Mutations in a minibinder designed against a CheY-like chemotaxis protein

The target was a CheY-like chemotaxis protein from Gammaproteobacteria.

Target sequence: MQQTPFRIATIQDDSEDNRLLARIFARDEFDVSSFETPRELIQYMRIQPVPHCVITDLTIKKSSGVELIEKIRHNTRWKDVPILVLAKSVSKQELIELNRLKINSYIVKPYQPPRLFSDVLKLLGLEVVTEKKAVKRKVLKH

Starting binder sequence: MSEEESEEEEEYIRRQRAIVREELEKIKRDGDDEGLERLFLIVMNEPDEVKEYFRKKFEELFS

The predicted pose of the binder on its target:
């Protein structure tokens, strides 16, 4: 198929971490734009089309990932973009904020690349159709 | 999706919403912050209708 690629924006303060994300999605179906600071993404956000998904760390050395997400949610064009959060841990206060900001997925670091890939596909609506009966029974567990 | 499959999905969603409510209330009563994060992670894998219910109930109980 000859469709325009799905655009993914990534924000992590470590270029090696961003390069890992780019490698996970190094396929013709995806176009990854990588940012090392919230300021870079905010500048991009002012003039560029909305990406299909944003992947952000919660802790960015000089800035807060929560603060960045808040700016995304208050932008008229970007307010509904799917957001996946990467974090080693999340405090109760951060969970309250992330819930209010309606994040779409959260992965605990260190993550496994196949899990991140699968979660992003789900956010993009690209996950392989599963048998409906196989998905029926989940029990929440502690 | 057949009518039976749609009814089964609706029943699944109703059950998951009830479980989410019960677990959130228990977590709040017990002050179980670690349980809150675990539940948040689990719910991220649920259908959108369960996630939306979770978000509303979470906000009601913890904001």
């Amino acid at each position: 198929m000859q469709q325009t690629p799905f655009r993914i924006a990534t924000i992590q303060d470590d270029s090696e971490d961003n390069r890992l994300l780019a490698r996970i999605f190094a396929r013709d179906e995806f176009d990854v734009s990588s940012f090392e600071t919230p300021r870079e993404l905010i500048q991009y956000m002012r003039i560029q089309p909305v990406p299909h998904c944003v992947i952000t760390d919660l802790t960015i050395k000089k800035s807060s990932g929560v603060e960045l997400i808040e700016k995304i949610r208050h932008n008229t064009r970007w307010k509904d973009v799917p957001i996946l959060v990467l974090a080693k841990s999340v405090s109760k206060q951060e969970l309250i904020e992330l819930n209010r900001l309606k994040i779409n997925s959260y992965i605990v670091k260190p993550y496994q690349p196949p899990r991140l890939f699968s979660d992003v596909l789900k956010l993009l609506g690209l996950e392989v159709v599963t048998e409906k009966k196989a998905v029926k029974r989940k029990v929440l567990k502690h | 999706m057949s009518e039976e499959e749609s009814e089964e999905e609706e029943e699944y969603i109703r059950r998951q919403r009830a479980i989410v409510r019960e677990e959130l209330e228990k977590i709040k009563r017990d002050g179980d912050d670690e349980g809150l994060e675990r539940l948040f992670l689990i719910v991220m894998n649920e259908p959108d209708e369960v996630k939306e219910y979770f978000r509303k109930k979470f906000e009601e109980l913890f904001s």

All structures and effects on binding described here were computed from predicted complexes, not measured.

1. The first round put alanine in place of the binder's Gln16, which grazed target Lys138, and glutamate in place of Asp30, which had no steady target contact. The modelled interaction was essentially unchanged. Neither new side chain held a contact, suggesting that these first-helix positions contributed little. The starting design remained the current lead.

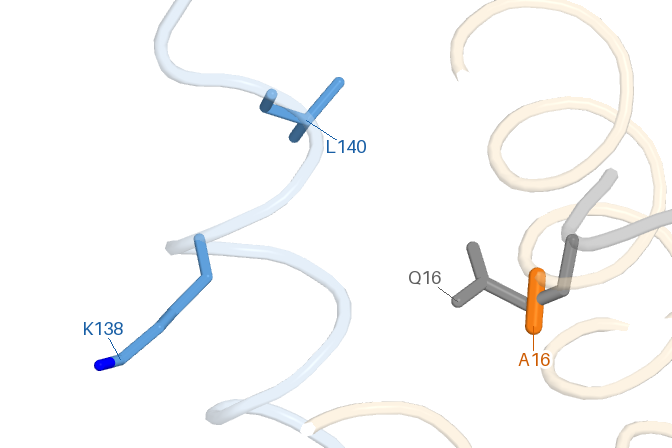
Alanine in place of binder Gln16 near target Lys138 and Leu140, with the old side chain gray, the new one orange and target residues blue. In every panel, a dashed line is a polar contact in that particular model; only those that persist from model to model count as bonds in the text.

2. The binder received alanine in place of both Gln16 and Leu41, and glycine in place of Asn45. Leu41 had packed against target Tyr106 and Val108, while Asn45 had brushed Arg115, Lys122 and Lys138. The modelled interaction got stronger, and this variant became the current lead. Ala41 still touched Tyr106, and the binder's Glu37 and Met44 gained packing against target Val90 and Tyr106, respectively. Smaller residues may have let the second helix settle more snugly. Ala16 had made no difference in round 1, pointing to position 41, 45 or both.

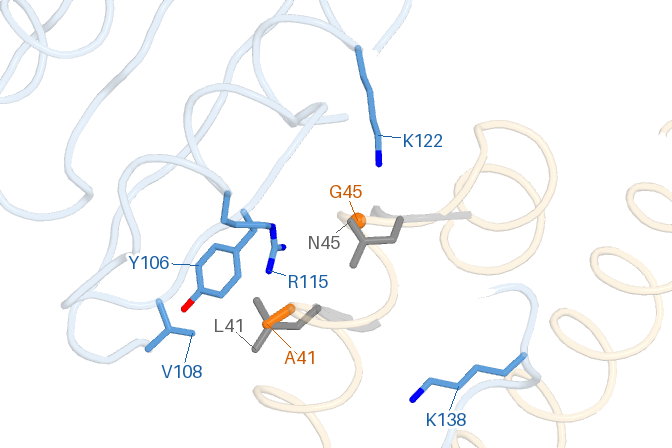
Alanine and glycine in place of binder Leu41 and Asn45, with target Tyr106, Val108, Arg115 and Lys122.

3. Asparagine was tried in place of binder Ala41, which lay against target Tyr106, with leucine in place of Ile42, which lay against target Leu140. The modelled interaction got weaker. Both contacts survived, and Asn41 added a hydrogen bond to target Arg115. The cost of partly burying a polar amide may have outweighed that bond, although Leu42 could also have been responsible.

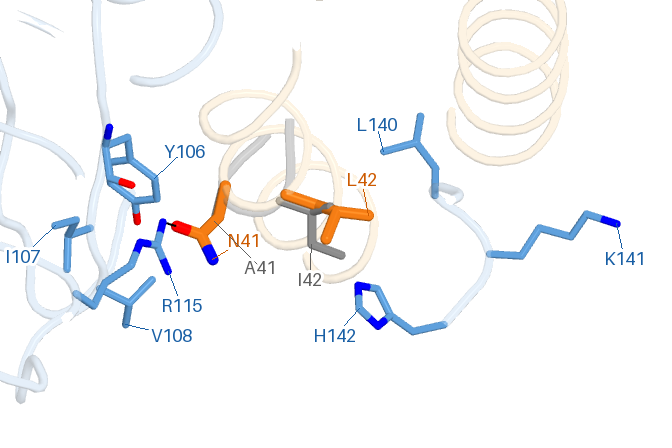
Asparagine and leucine in place of binder Ala41 and Ile42, with target Tyr106, Arg115 and Leu140.

4. This round placed aspartate at binder Glu9, which made no steady target contact, and phenylalanine at Tyr12, which rested on target Arg137. No clear change in the modelled interaction followed. Asp9 stayed clear of the target and Phe12 rested on target Lys136 instead, so the tyrosine hydroxyl appeared dispensable. Neither mutation was kept.

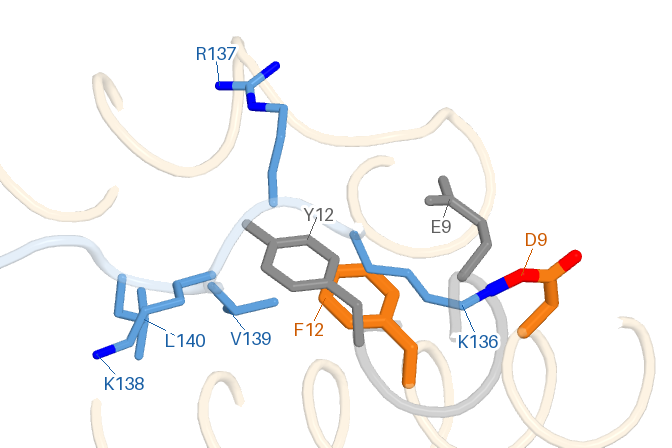
Phenylalanine and aspartate in place of binder Tyr12 and Glu9, with target Lys136 and Arg137.

5. Leucine went in place of binder Phe40, and threonine in place of Arg55. Phe40 had packed against target Leu95, Asn99, Ile103 and Tyr106. Arg55, in the third helix, had lain along target Asn99 and Lys102, with a backbone hydrogen bond to Asn99. The modelled interaction got much weaker, and no reliable binding arrangement emerged. Both replacements were smaller and probably left gaps in the interface, but their effects could not be separated.

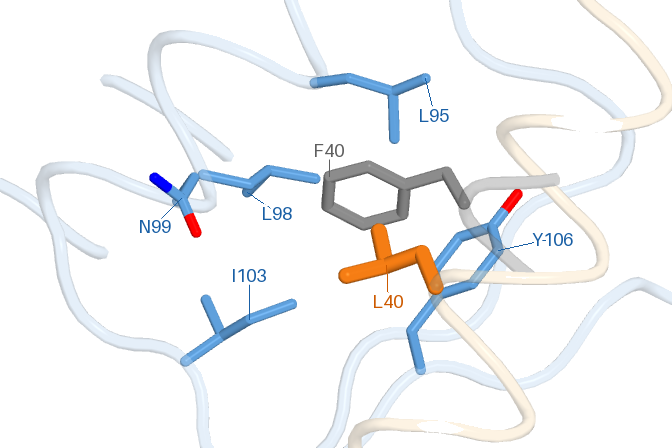
Leucine in place of binder Phe40, with target Leu95, Leu98, Asn99, Ile103 and Tyr106.

6. The binder mutations were arginine in place of Glu46, leucine in place of Arg55 and threonine in place of Ser63. Glu46 had touched target Leu140, Arg55 had touched Asn99 and Lys102, and Ser63 had been free. The modelled interaction weakened. The binder shifted, bringing Leu55 onto target Asn104 and Tyr106, Thr63 onto Ile96, and Arg46 into a backbone hydrogen bond with Arg115. Binder Phe40 left target Asn99 and Ile103, and binder Glu37 lost its hydrogen bond to target Tyr106. The new contacts apparently did not compensate.

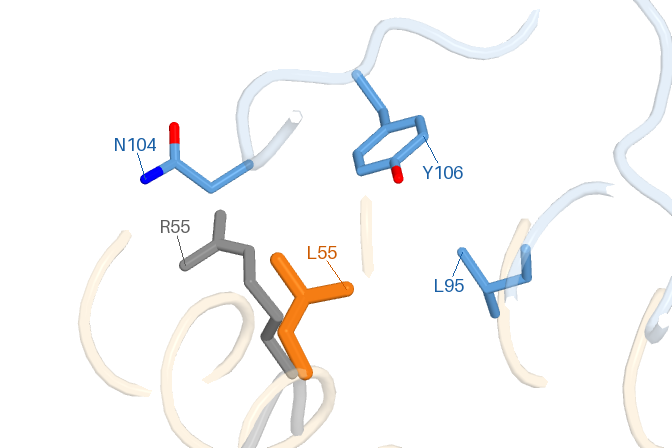
Leucine in place of binder Arg55, with target Leu95, Asn104 and Tyr106 and the old binder laid onto the new pose.

7. Valine was introduced in place of binder Ala16, which skimmed target Leu140, and isoleucine in place of Met44, which packed against target Ser105 and Tyr106. The result was a weaker modelled interaction. Val16 made no lasting contact, while Ile44 met target Ile103, Asn104 and Ser105 but not Tyr106. Binder Lys51 also lost its hydrogen bond to the target Asn104 backbone. Flexible, unbranched methionine may have fitted this strand better than isoleucine.

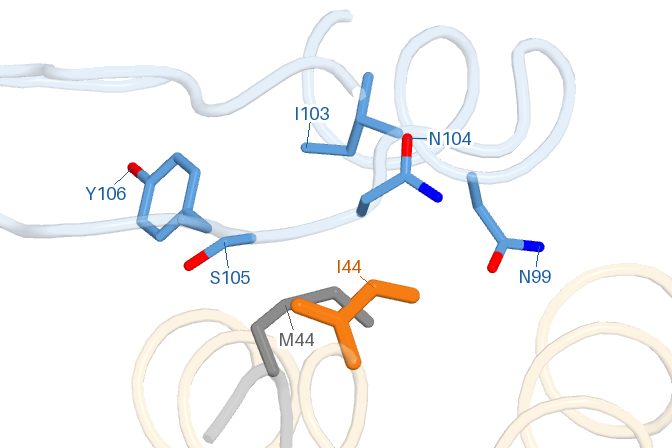
Isoleucine in place of binder Met44, with target Ile103, Asn104, Ser105 and Tyr106.

8. This variant carried tyrosine in place of Ala16, glutamate in place of Leu36 and asparagine in place of Arg55. These binder residues had touched, respectively, target Leu140 (lightly), Leu95, and the Asn99 and Lys102 pair. The modelled interaction became far weaker, leaving the binder's position uncertain. A charge against hydrophobic Leu95 and a shortened side chain at position 55 were both plausible causes, and the bulky tyrosine could not be excluded.

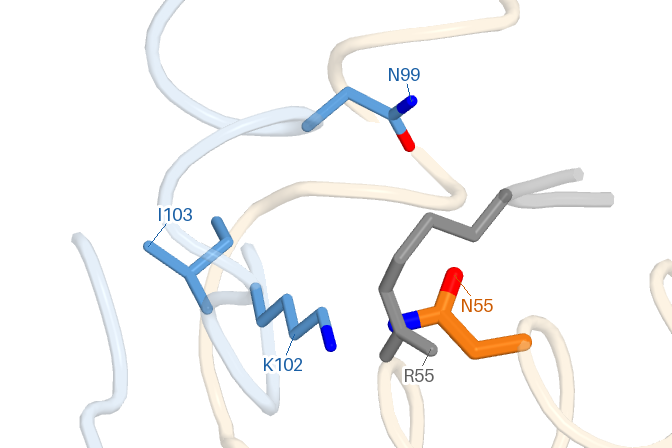
Asparagine in place of binder Arg55, laid onto the earlier design's pose, with target Asn99, Lys102 and Ile103.

9. Serine was put in place of binder Glu37, which packed against target Val90 and hydrogen-bonded to Tyr106, and alanine in place of Arg55, which lay along target Asn99 and Lys102. The modelled interaction weakened sharply. Both positions kept their hydrogen bonds, to Tyr106 and Asn99, but lost their packing, and binder Asp33 lost its salt bridge to target Lys92. This suggested that the long side chains mattered for the surface they covered as well as for their polar groups.

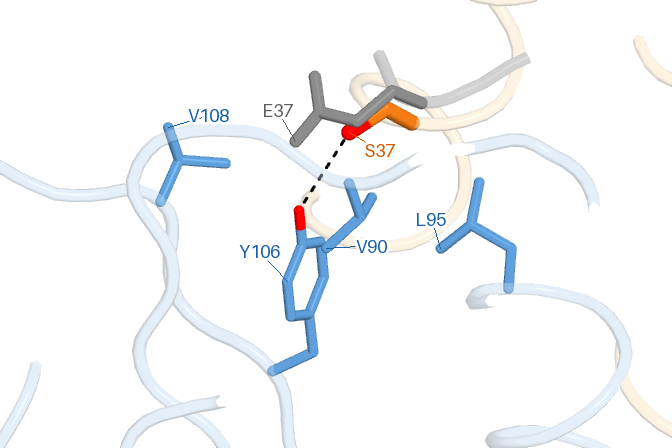
Serine in place of binder Glu37, with target Val90, Leu95, Tyr106 and Val108.

10. The next binder had glutamine in place of Phe40 and glutamate in place of Ala41. Both original residues had touched target Tyr106, and Phe40 also Leu95, Asn99 and Ile103. A much weaker modelled interaction resulted, with no dependable placement of the binder. Polar and charged groups would give up contact with water on this largely hydrophobic patch, probably for little return.

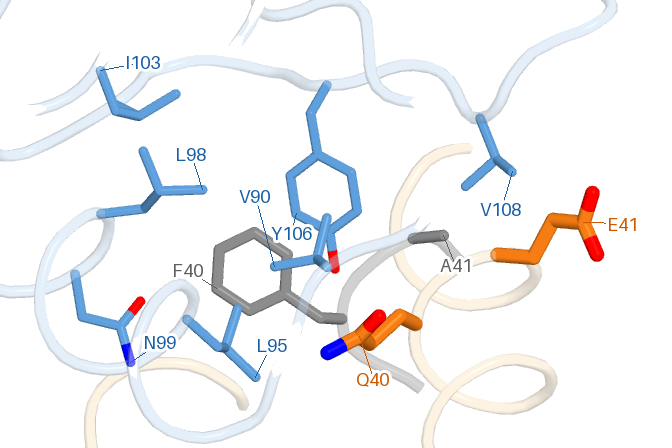
Glutamine and glutamate in place of binder Phe40 and Ala41, with target Leu95, Ile103, Tyr106 and Val108.

11. Isoleucine was tested in place of binder Glu9, and proline in place of Val43. Neither original residue had a steady target contact. The modelled interaction got much weaker, and the complex could not be predicted with confidence. Proline lacks the backbone NH that a helix needs, so it probably distorted the second helix between the contact residues Phe40 and Met44, though it was not tested alone.

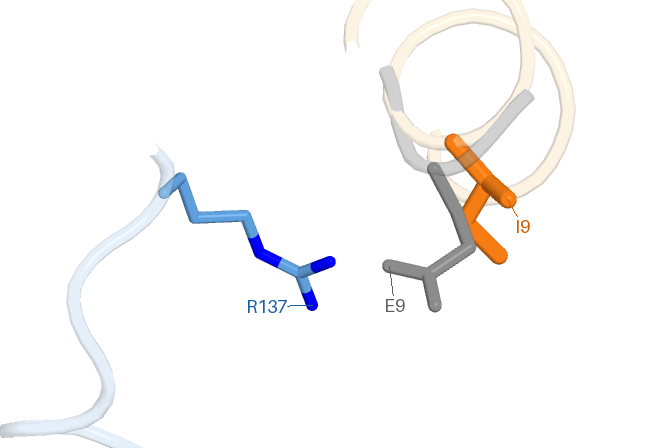
Isoleucine in place of binder Glu9, laid onto the earlier design's pose, with target Arg137.

12. The binder took alanine in place of Glu37, threonine in place of Phe54 and histidine in place of Glu59. Glu37 had engaged target Val90 and Tyr106, whereas the other two had only grazed Asn99. This weakened the modelled interaction. Ala37 just reached target Val90 and Leu95, Thr54 lost contact, His59 still grazed Asn99, and binder Phe62 came off target Ile96. As in round 9, a shorter residue at position 37 plausibly cost packing, and here the hydrogen bond went too.

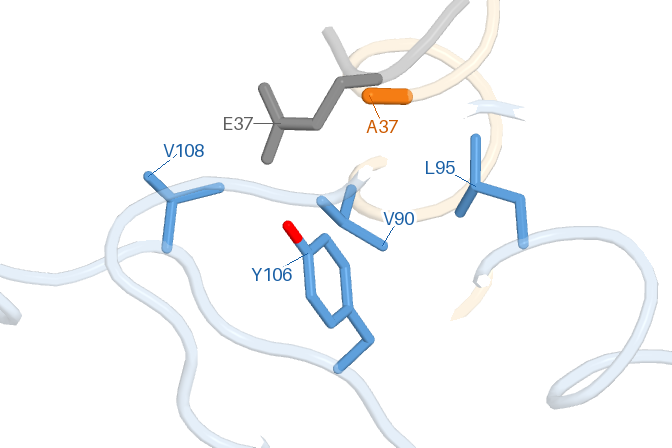
Alanine in place of binder Glu37, with target Val90, Leu95, Tyr106 and Val108.

13. Glutamate in place of the binder's noncontacting Asp30 was paired with histidine in place of Arg55, which lay against target Asn99 and Lys102. The modelled interaction came out weaker. His55 preserved those contacts and added hydrogen bonds to target Asn99 and the Ile103 backbone, while binder Phe62 lost target Ile96. Glu30 had appeared neutral in round 1, making histidine the likelier cause, although its own contacts did not explain the decline.

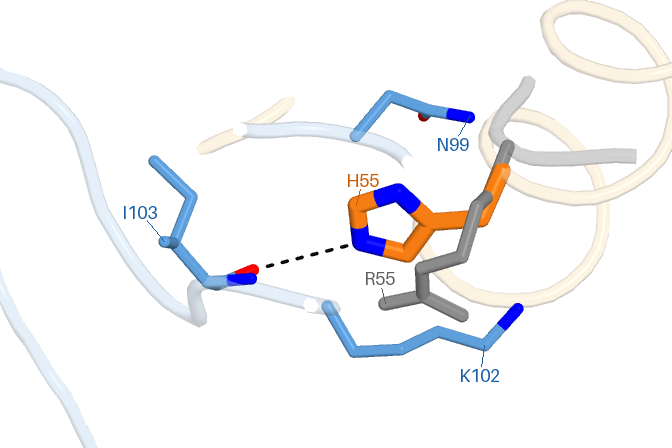
Histidine in place of binder Arg55, with target Asn99, Lys102 and Ile103.

14. This round put tryptophan in place of binder Ala41, aspartate in place of Gly45 and leucine in place of Ser63. Ala41 had packed against target Tyr106, Gly45 had brushed Lys122, and Ser63 had been free. The modelled interaction got markedly weaker. Trp41 reached target Tyr106 and Val108, and Leu63 reached Ile96. Asp45 formed salt bridges with target Arg115 and Lys122 but sat near the like-charged Asp119. Binder Met44 lost target Tyr106, so added bulk may have undone the fit gained in round 2.

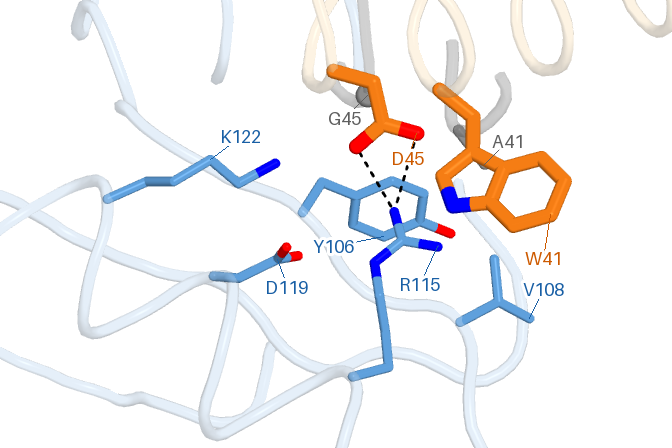
Tryptophan and aspartate in place of binder Ala41 and Gly45, with target Tyr106, Val108, Arg115, Asp119 and Lys122.

15. Aspartate in place of binder Gly45 was combined with threonine in place of Phe54 and valine in place of Phe58. Gly45 and Phe54 had lightly touched target Lys122 and Asn99, respectively, while Phe58 had covered Leu95, Ile96 and Asn99. The modelled interaction was far weaker. Val58 retained only Asn99, Thr54 made no contact, and Asp45 again paired with target Arg115 close to Asp119. Uncovering the hydrophobic Leu95 and Ile96 probably contributed, and charge repulsion may have added to the loss.

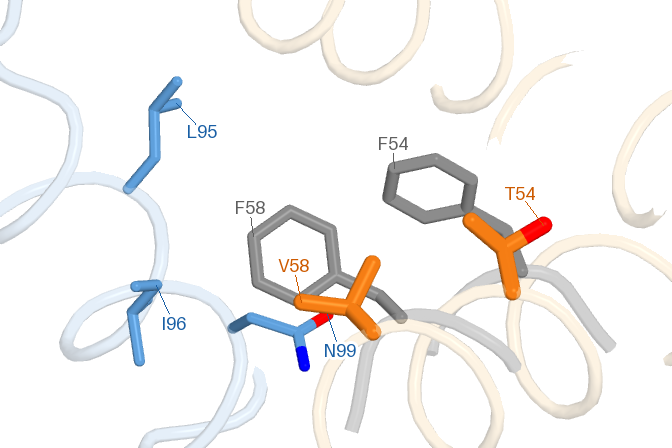
Valine and threonine in place of binder Phe58 and Phe54, with target Leu95, Ile96 and Asn99.

16. Isoleucine was placed at binder Val20, which skimmed target Leu140, and alanine at Val43, which had no steady target contact. The modelled interaction strengthened, making this variant the current lead. Neither new residue held a target contact. Binder Phe40 gained target Leu98, and binder Arg55 hydrogen-bonded to the target Ile103 backbone, while the Asp33 salt bridge to target Lys92 disappeared. The same changes had accompanied a decline in round 7, so they were not a sufficient explanation. Better packing within the binder, or alanine's preference for helices, may have helped.

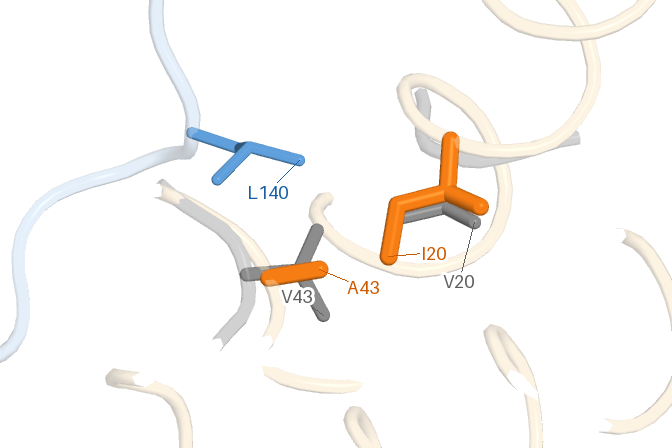
Isoleucine and alanine in place of binder Val20 and Val43, with target Leu140.

17. Valine went in place of binder Pro47, a loop residue without steady target contact, and asparagine in place of Phe58, which covered target Leu95, Ile96 and Asn99. The modelled interaction got much weaker, and no trustworthy complex was obtained. As in round 15, losing the aromatic ring was a likely cause, although removing proline may also have loosened the loop.

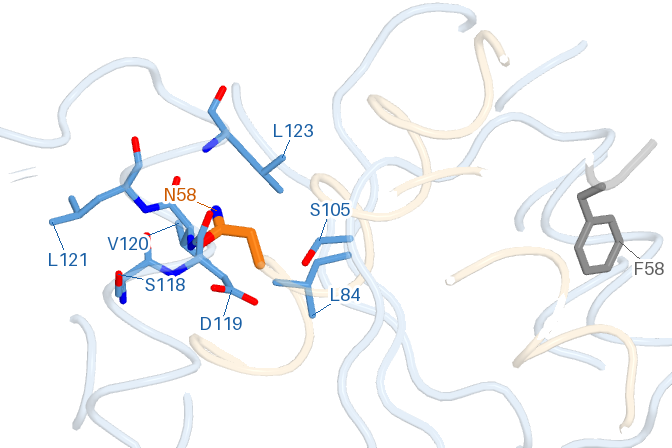
Asparagine in place of binder Phe58, laid onto the earlier design's pose, with target Leu84, Ser105, Asp119 and Leu123.

The best design came from round 16 and carried Ala16, Ile20, Ala41, Ala43 and Gly45. Its interface was confidently predicted, and its modelled interaction was much stronger than that of the starting design.

Final binder sequence: MSEEESEEEEEYIRRARAIIREELEKIKRDGDDEGLERLFAIAMGEPDEVKEYFRKKFEELFS

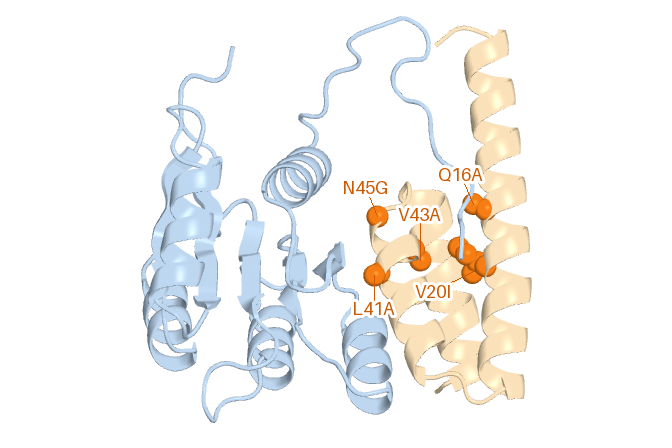
The final complex, with the target pale blue, the binder pale orange and side chains that differ from the start as orange spheres.

Although the mutations were always tested in combination, the predictions favored a consistent pattern. Large hydrophobic binder residues covered the target surface from Lys92 to Tyr106: Phe40 at the center on Leu95, Leu98, Asn99, Ile103 and Tyr106, Phe58 on Leu95, Ile96 and Asn99, Leu36 on Leu95, and Phe62 on Lys92 and Ile96. Long binder side chains completed the interface, with Glu37 and Met44 against target Tyr106, Lys51 bonded to the target Asn104 backbone, and Arg55 along target Asn99 and Lys102. Every variant that replaced Arg55 fared worse.

The predictions also favored small residues at binder positions 41 and 45, and an intact second helix. They disfavored shrinking Phe40 or Phe58, placing polar groups against the hydrophobic patch, putting aspartate near target Asp119, and introducing proline at position 43. Added hydrogen bonds and salt bridges did not by themselves ensure a stronger modelled interaction, which appeared to depend more on close packing.